# Antibody substitutions at the surface of Regulator of ribonuclease activity B

Our target was this sequence from Regulator of ribonuclease activity B of Humibacillus xanthopallidus: MDAEHLLVFPDREAAELVAEQLEAAGLEGVRVVREALAGEDDSEAHEWAVHVRTPDEPAYAVEFLAIAERHDGWYDPHPHG

Our starting antibody Fv was: VH: QVQLLESGAELARPGASVKLSCKASGYTFTDYYMQWVRQRPGQGLEWIGAIYPYNGNSRYSQKFKGKATLTADTSSSTASMQLSSLASEDSAVYYCARKEVYFEYWGQGTSVTVSS VL: DIQMTQSPSSLSASLGGKVTITCKANQDVYIGLAWYQHKPGKGPRLLIYYLSSLASGISSRFSGSGSGRDYSFSISNLEPEDAATYYCLQSHRRQRTFGGGTKLEIK

This is the structural model for those sequences.
Amino acid sequence: MDAEHLLVFPDREAAELVAEQLEAAGLEGVRVVREALAGEDDSEAHEWAVHVRTPDEPAYAVEFLAIAERHDGWYDPHPHG
Amino acid sequence: QVQLLESGAELARPGASVKLSCKASGYTFTDYYMQWVRQRPGQGLEWIGAIYPYNGNSRYSQKFKGKATLTADTSSSTASMQLSSLASEDSAVYYCARKEVYFEYWGQGTSVTVSS
Amino acid sequence: DIQMTQSPSSLSASLGGKVTITCKANQDVYIGLAWYQHKPGKGPRLLIYYLSSLASGISSRFSGSGSGRDYSFSISNLEPEDAATYYCLQSHRRQRTFGGGTKLEIK
């Protein structure tokens, strides 16, 4: 059973560094996507989302939140909805 | 050991600007965002913003856009916050903080007093 | 922005007692919630992170819980040094938002 994770960063370089770290750790499905903000600070502002897929285990949420916070980002364990 | 040493107390007149500094040691300065928080007398904590010393990018709480300007000098491992157009409500203790996972490392605070 | 409404704003309790403080968010913050203790003249001290995890060196007299938009923090077996102001902090979104604080007095 797989879980989708979204780590979102205000800075492209931070997102790219995190994605490299996740790939180096052997995680699958890692990709960085530029996302338009909707209903937040500015509709023209962009965030940088790091997507990753893992087995559905609680430990991943704790680790991904920590990684996101280290880089002033935020974490969404349920990006589809 | 991580240490954040903040600059000394500031006394300013309304309309002036001050620049507060936070010198970091014990870690790689460019690897972590530096956070800024204030506490007005008798009030709670307010997050001001954060800066990424790696590239100088900063983010601000909506309340502090236009009031605070964050910079970082990687050669001296020093983060700075300039407060502009000071008013009496800007009298507060200002903290720098770094998080590993959450806000674990705090400076000792810098008092800013705005008086006429 | 995520807004945190913390209550009560102040309370008084007896040594050995228990207190509970709440924070309500205007949207789900998942596990991105922490609790801090703040005493005058010092930087804030982290007590609880990820809703319910104790920070290093923090007594198990402190506890946290919650889900959705409602979060709770408790101190059991109150000691004199627990007199302080307590804050929740959400870190789920780009903005970091503290609750308004709860001043605890030990009588």
């Amino acid at each position: 059973m797989d879980a989708e994770h979204l780590l979102v960063f205000p800075d492209r370089e931070a997102a790219e560094l995190v994605a490299e770290q996740l790939e180096a750790a052997g995680l699958e499905g890692v990709r960085v996507v530029r996302e338009a903000l909707a209903g937040e600070d500015d509709s023209e502002a962009h965030e940088w989302a790091v997507h990753v897929r893992t087995p559905d285990e609680p430990a991943y949420a704790v680790e991904f939140l920590a990684i996101a916070e280290r880089h002033d980002g935020w974490y969404d364990p349920h990006p589809h909805g | 050991q991580v240490q954040l040493l903040e600059s000394g107390a500031e006394l300013a007149r309304p309309g002036a600007s001050v620049k507060l500094s936070c010198k970091a040691s014990g870690y790689t300065f460019t690897d972590y965002y530096m956070q800024w928080v204030r506490q007005r007398p008798g009030q709670g904590l307010e997050w001001i913003g954060a800066i990424y010393p790696y590239n100088g990018n900063s983010r601000y709480s909506q309340k502090f856009k236009g009031k605070a300007t964050l910079t970082a000098d990687t050669s001296s491992s020093t983060a700075s916050m300039q407060l502009s157009s000071l008013a009496s409500e800007d009298s507060a203790v200002y903290y720098c903080a770094r998080k590993e996972v959450y806000f674990e490392y705090w400076g000792q605070g810098t008092s800013v007093t705005v008086s006429s | 922005d995520i807004q945190m409404t913390q209550s009560p704003s102040s309370l008084s309790a007896s040594l050995g007692g228990k207190v509970t403080i709440t924070c309500k968010a205007n949207q789900d913050v998942y596990i991105g919630l922490a609790w801090y203790q703040h005493k005058p003249g010092k930087g804030p001290r982290l007590l609880i992170y990820y809703l319910s995890s104790l920070a290093s060196g923090i007594s198990s007299r402190f506890s946290g819980s919650g889900s959705g938009r409602d979060y709770s923090f408790s101190i059991s077996n109150l000691e004199p040094e627990d007199a302080a102001t307590y804050y929740c902090l959400q870190s789920h979104r780009r903005q970091r938002t503290f609750g308004g604080g709860t001043k605890l007095e030990i009588k």

The site took in the target helix from Ala61 to His71, the stretch from Asp72 to His78, and residues near Asp11, Leu37 and Glu47. Every structure and every effect on binding here was a computational prediction, never a measurement. Numbering ran sequentially along each chain, without an antibody scheme. The starting Fv had no reliable modelled position on the target.

## The helix around Leu65 and Glu69

Against the target, the light-chain Ile31→Leu form was predicted to perform better than the start. A defined complex emerged, with this CDR-L1 leucine resting on target Val62 and Leu65. Both side chains are hydrophobic, so leucine's different branching presumably suited the patch. This became the running best.

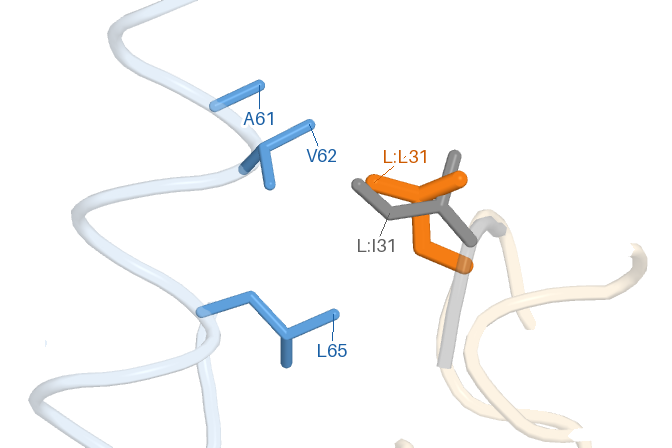
Light-chain Ile31→Leu beside target Ala61, Val62 and Leu65, with the old side chain gray, the new one orange and target residues blue. In every panel, a dashed line is a polar contact in that particular model; the text goes by what most predictions agree on, which may be fewer bonds.

With heavy-chain Val101→Ile/light-chain Ser91→Phe, the Fv was predicted to bind more loosely than the running best. Val101 had only grazed target Ala66 and Glu69, while Ser91 had hydrogen-bonded to Glu69. Phenylalanine lacks that hydroxyl, a possible cause, but the variant gave no dependable structure to inspect.

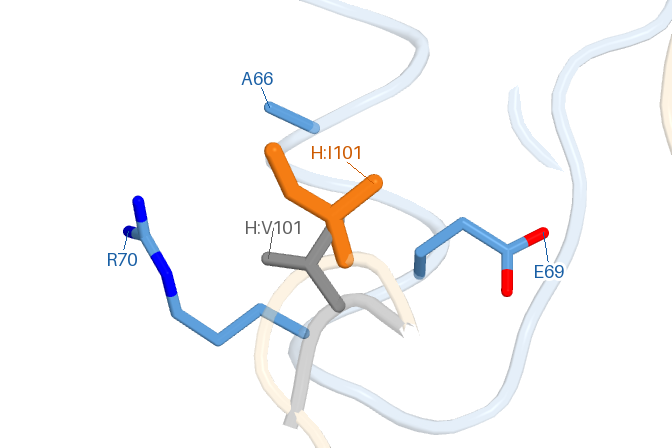
Heavy-chain Val101→Ile near target Ala66, Glu69 and Arg70.

## The loop around Asp72

Predicted binding with heavy-chain Arg59→Lys worsened sharply. This CDR-H2 arginine had lain against target Pro10 and held Asp72 by a salt bridge and a backbone hydrogen bond. The complex became uncertain although the charge remained, so arginine's broader, flatter tip may have mattered in this setting.

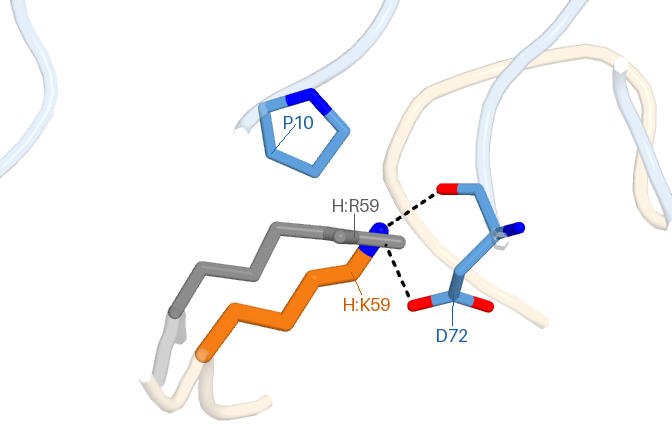
Heavy-chain Arg59→Lys beside target Pro10 and Asp72.

Once heavy-chain Gln35→Lys was in the sequence, computed affinity was lower. The CDR-H1 glutamine had hydrogen-bonded to target Asp72, and the lysine variant could not be placed with confidence. A positive charge looks attractive beside an aspartate, but the longer side chain may not have fitted.

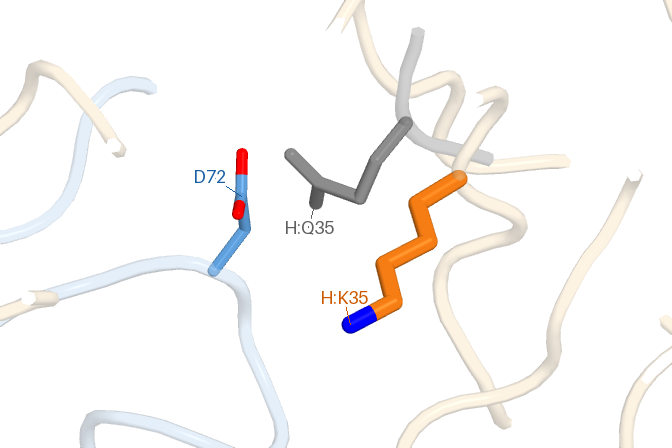
Heavy-chain Gln35→Lys beside target Asp72.

For heavy-chain Arg59→Ser/Glu100→Gln/Val101→Thr with light-chain Tyr50→Phe, binding was expected to decrease greatly relative to the running best. Serine and glutamine could not reproduce the salt bridges from Arg59 to target Asp72 and from Glu100 to target Arg70. Tyr50 had covered target Val62, Leu65 and Ala66, while Val101 had made little contact. No trustworthy complex remained, and the causes could not be separated.

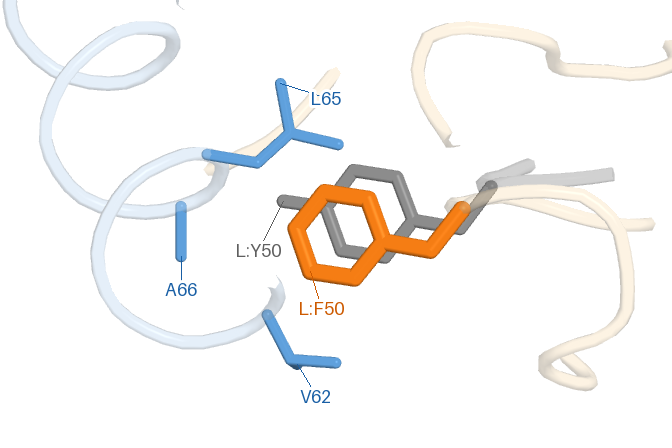
Light-chain Tyr50→Phe beside target Val62, Leu65 and Ala66.

Judged against the running best, heavy-chain Asn55→Lys/light-chain Ser91→Lys conferred diminished predicted binding. Asn55 had brushed target Asp11 and Glu13, and Ser91 had bonded to Glu69. Both lysines replaced residues facing acids, yet the model settled on no clear arrangement. Size may have outweighed charge.

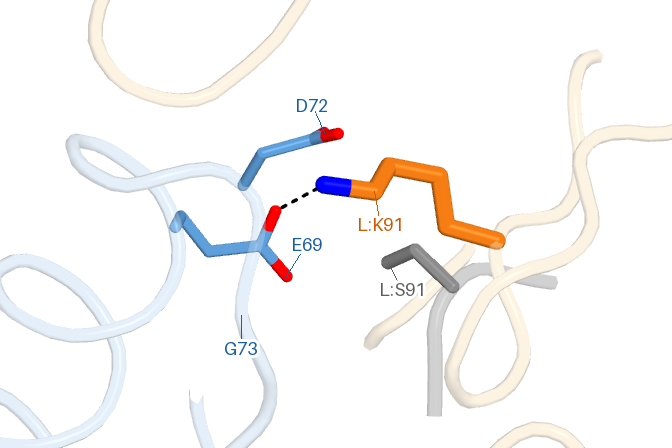
Light-chain Ser91→Lys near target Glu69, Asp72 and Gly73.

Against the target, the heavy-chain Tyr33→Lys form was predicted to perform far worse than the running best. The CDR-H1 tyrosine had packed against target His71 and Asp72 and hydrogen-bonded to the His71 backbone. Without it the binding mode was unresolved, suggesting that a flexible cation could not replace a hydroxyl-bearing ring.

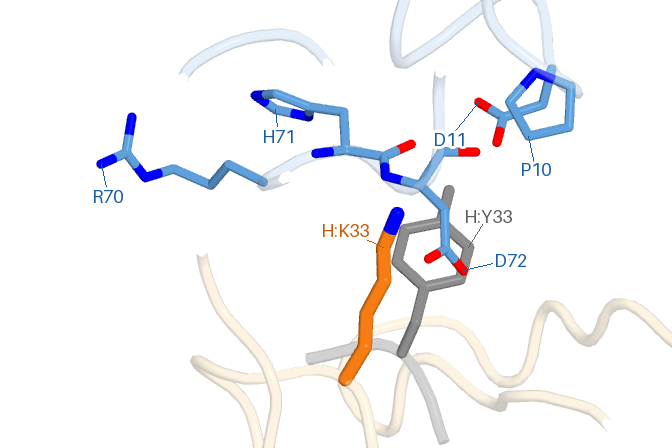
Heavy-chain Tyr33→Lys among target Pro10, Asp11, Arg70, His71 and Asp72.

With heavy-chain Tyr33→Pro/light-chain Ser91→Gln, modelled binding was much looser, again without a reliable complex. Proline offered neither tyrosine's reach toward target His71 nor its hydroxyl, and glutamine lengthened the side chain facing Glu69. Either could have contributed. None of these losing substitutions was kept, so the running best still carried only light-chain Leu31.

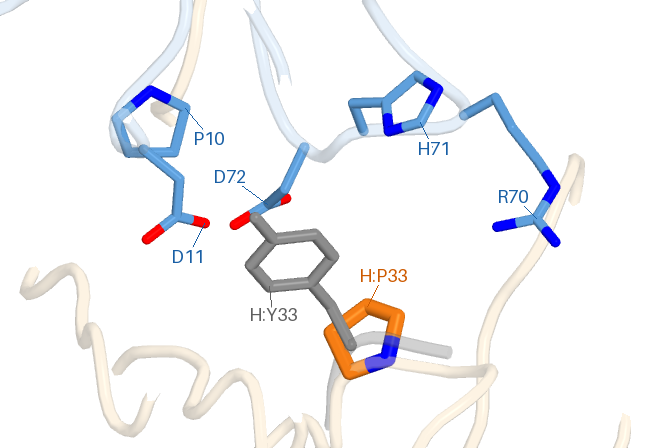
Heavy-chain Tyr33→Pro, laid onto the earlier design's pose, near target Pro10, Asp11, His71 and Asp72.

## Asp11 and the heavy-chain loops

Predicted binding with heavy-chain Tyr52→Asn/light-chain Gly32→Ala improved greatly. In CDR-H2, a ring pressed against target Asp11 gave way to an amide that hydrogen-bonded to it, plausibly a better partner for a carboxylate. Ala32 added a light touch on target Leu65 and Glu69.

Elsewhere, light-chain Arg94 gained a salt bridge with target Glu40, while heavy-chain Glu100 lost its bridge with Arg70. Both substitutions entered the running best and shared the credit.

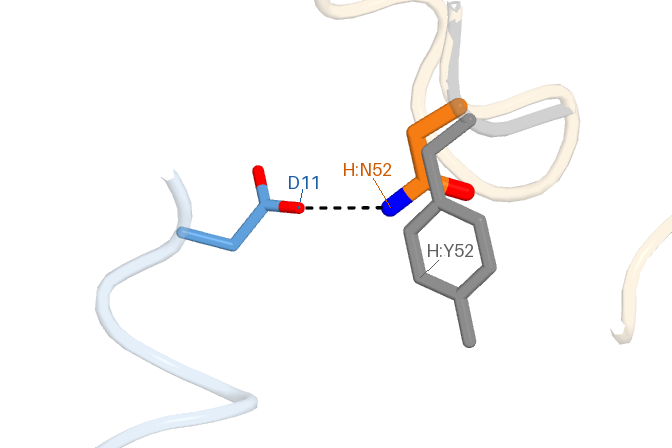
Heavy-chain Tyr52→Asn beside target Asp11.

Once heavy-chain Tyr32→Phe/Tyr33→Asp/Val101→Phe and light-chain Tyr30→Phe were in the sequence, computed affinity was far lower. The Fv shifted. Position 32 left target Arg70, and position 33 lost Pro10, Asp11, His71 and Asp72, perhaps partly through repulsion between acids. Hydrogen bonds from heavy-chain Gln35, Asn52 and Asn55 also disappeared. Phe101 moved from target Glu69 to Ala66, while Phe30 stayed on Pro77 and His78.

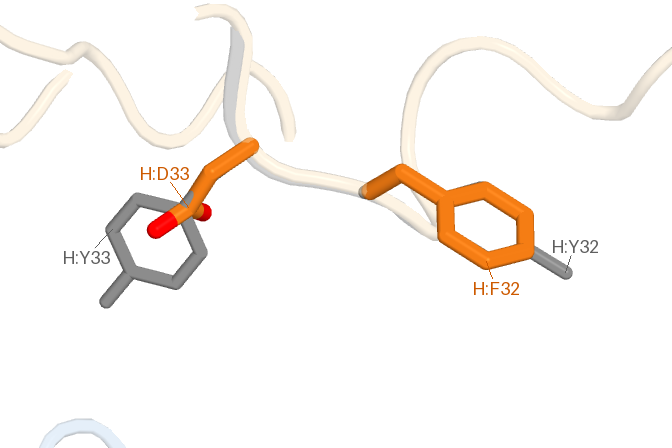
Heavy-chain Tyr33→Asp/Tyr32→Phe, with the old binder laid onto the new pose and no target residue close enough to draw.

## CDR-L3 and the surrounding loops

For heavy-chain Asp31→Asn/light-chain Arg93→Trp, binding was expected to fall steeply relative to the running best. Position 31 lost a backbone hydrogen bond to target Arg70, and position 93 traded a faint contact with Trp74 for one with Glu40. These small differences did not readily explain so large a drop.

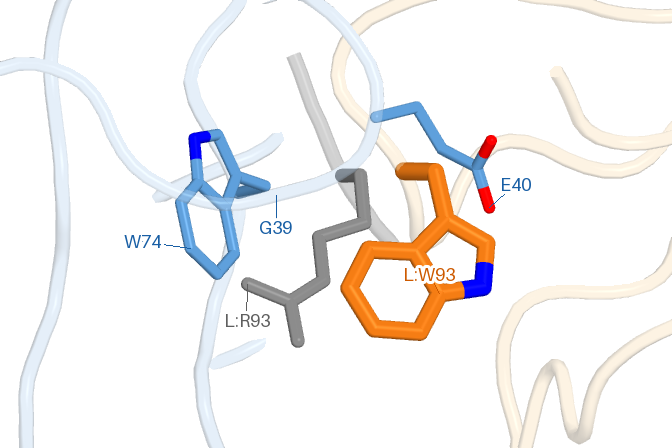
Light-chain Arg93→Trp near target Gly39, Glu40 and Trp74.

Judged against the running best, light-chain Tyr30→Met/Arg94→Asn conferred greatly diminished predicted binding. Methionine kept target Pro77 but lost His78. Arg94 had packed against target Leu37 and paired with Glu40, whereas the short, neutral asparagine merely skimmed Leu37, Glu47 and Trp74. Reduced coverage at both positions probably outweighed the restored bridge from heavy-chain Glu100 to target Arg70.

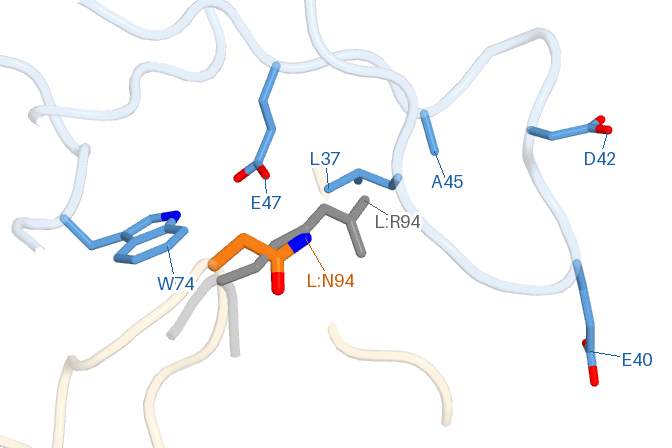
Light-chain Arg94→Asn near target Leu37, Glu40, Glu47 and Trp74.

Against the target, the form with heavy-chain Asp31→Trp/Tyr32→Gln/Asn55→Lys and light-chain Arg96→His was predicted to perform far worse than the running best. Lys55 did replace a hydrogen bond to target Asp11 with salt bridges to Asp11 and Glu13. However, positions 31 and 32 let go of Arg70, and the shorter, largely neutral His96 lost arginine's bridges to Glu69 and Asp72. The new ion pairs apparently could not compensate, and the running best stood.

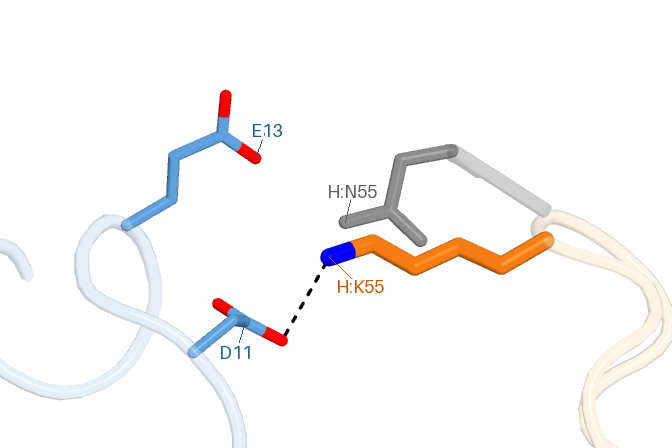
Heavy-chain Asn55→Lys beside target Asp11 and Glu13.

## CDR-H2 and CDR-H3

With heavy-chain Arg59→Lys/Tyr102→Gly, the Fv was predicted to bind more tightly, and both substitutions were kept. Lys59 preserved the salt bridge to target Asp72 and added a hydrogen bond to its backbone, while heavy-chain Asn57 reached the Pro10 backbone. Glycine gave up only a marginal contact with Glu69, though light-chain Ser91 also lost its bond there.

The same lysine had fared badly earlier. Its effect therefore seemed to depend on context, which now included heavy-chain Asn52 and Gly102 and light-chain Ala32.

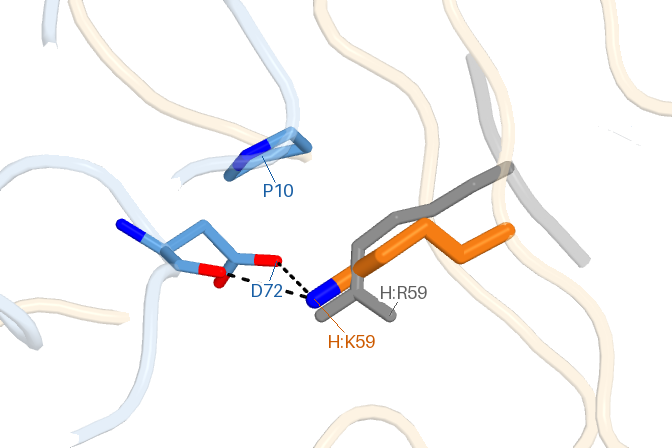
Heavy-chain Arg59→Lys beside target Pro10 and Asp72.

Predicted binding with heavy-chain Glu100→Leu/Val101→Asp/Glu104→Asp and light-chain Gln95→Glu improved. Positions 100 and 101 in CDR-H3 had scarcely met target Glu69. Now leucine packed against Arg70 and aspartate formed a salt bridge with it, a sensible pairing for arginine's hydrocarbon stem and charged tip. Light-chain Ser91 regained its bond to Glu69. Positions 104 and 95 made no lasting contact before or after. All four were carried forward, their individual effects unknown.

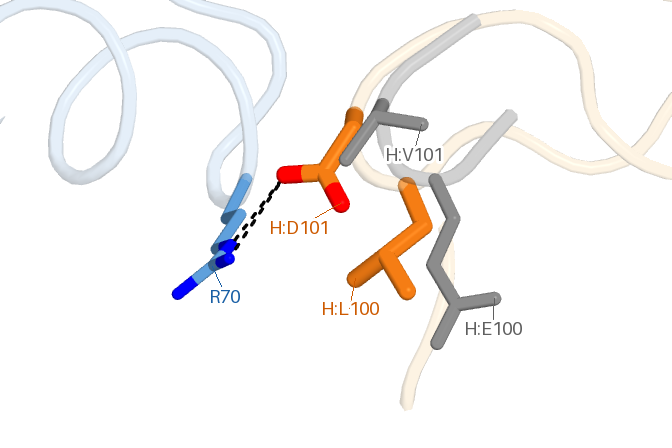
Heavy-chain Glu100→Leu/Val101→Asp beside target Arg70.

Once heavy-chain Asn52→Asp/light-chain Arg94→Ser was in the sequence, computed affinity was far lower. A hydrogen bond to target Asp11 became a close encounter between negative charges, and heavy-chain Asn55 and Asn57 lost their bonds to Asp11 and the Pro10 backbone. Ser94 exchanged packing on target Leu37 and Glu47 for hydrogen bonds to Glu47 and Trp74. Repulsion was a likely contributor, though it was not tested alone, and neither substitution was kept.

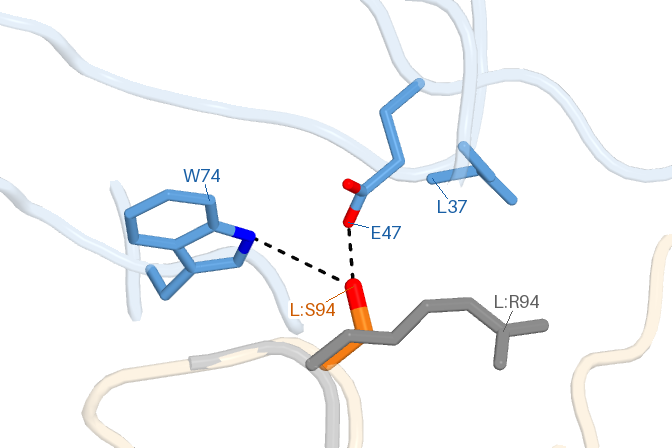
Light-chain Arg94→Ser beside target Leu37, Glu47 and Trp74.

## What the target asked of a binder

The best design overall had a confidently modelled interface and was predicted to bind far better than the start: VH: QVQLLESGAELARPGASVKLSCKASGYTFTDYYMQWVRQRPGQGLEWIGAINPYNGNSKYSQKFKGKATLTADTSSSTASMQLSSLASEDSAVYYCARKLDGFDYWGQGTSVTVSS VL: DIQMTQSPSSLSASLGGKVTITCKANQDVYLALAWYQHKPGKGPRLLIYYLSSLASGISSRFSGSGSGRDYSFSISNLEPEDAATYYCLQSHRRERTFGGGTKLEIK

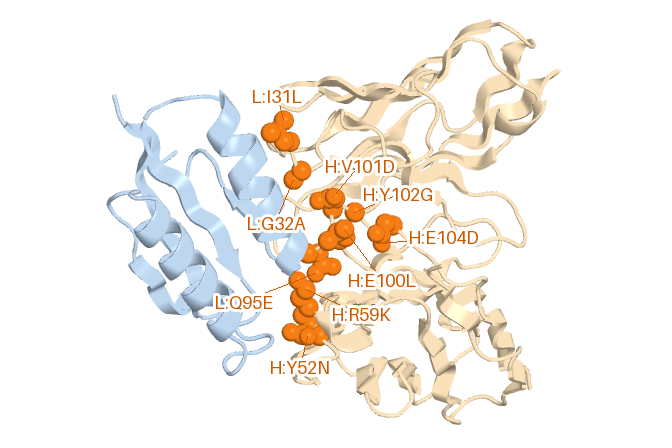
The final complex, with the target pale blue, the binder pale orange and side chains that differ from the start as orange spheres.

The predictions favored well-placed hydrogen-bond donors around the target's acids. Asp11 took neutral partners: heavy-chain Tyr33, Asn52, Asn55 and Asn57, with the Tyr33 ring also covering Pro10, His71 and Asp72. Asp72 took heavy-chain Gln35 and the positive charges of heavy-chain Lys59 and light-chain Arg96. Glu69 paired with heavy-chain Lys99 and the small hydroxyl-bearing light-chain Ser91. Target Arg70 suited a hydrophobic residue beside an acid, heavy-chain Leu100 and Asp101.

For the remaining surface, the models favored packing by the light chain: Leu31 and Tyr50 along the helix around target Leu65, Tyr30 on Pro77 and His78, and long arginines at 93 and 94. Arg93 lay on Trp74 and bridged to Asp76, while Arg94 rested on Leu37 and Glu47.

The predictions argued against replacing heavy-chain Tyr33 or putting an acid beside target Asp11. Variants that enlarged light-chain Ser91 or shortened light-chain Arg94 or Arg96 also lost ground, though always alongside other substitutions. Finally, adding lysine simply because an acid lay nearby was not favored, and even an arginine-to-lysine exchange appeared to depend on its surroundings.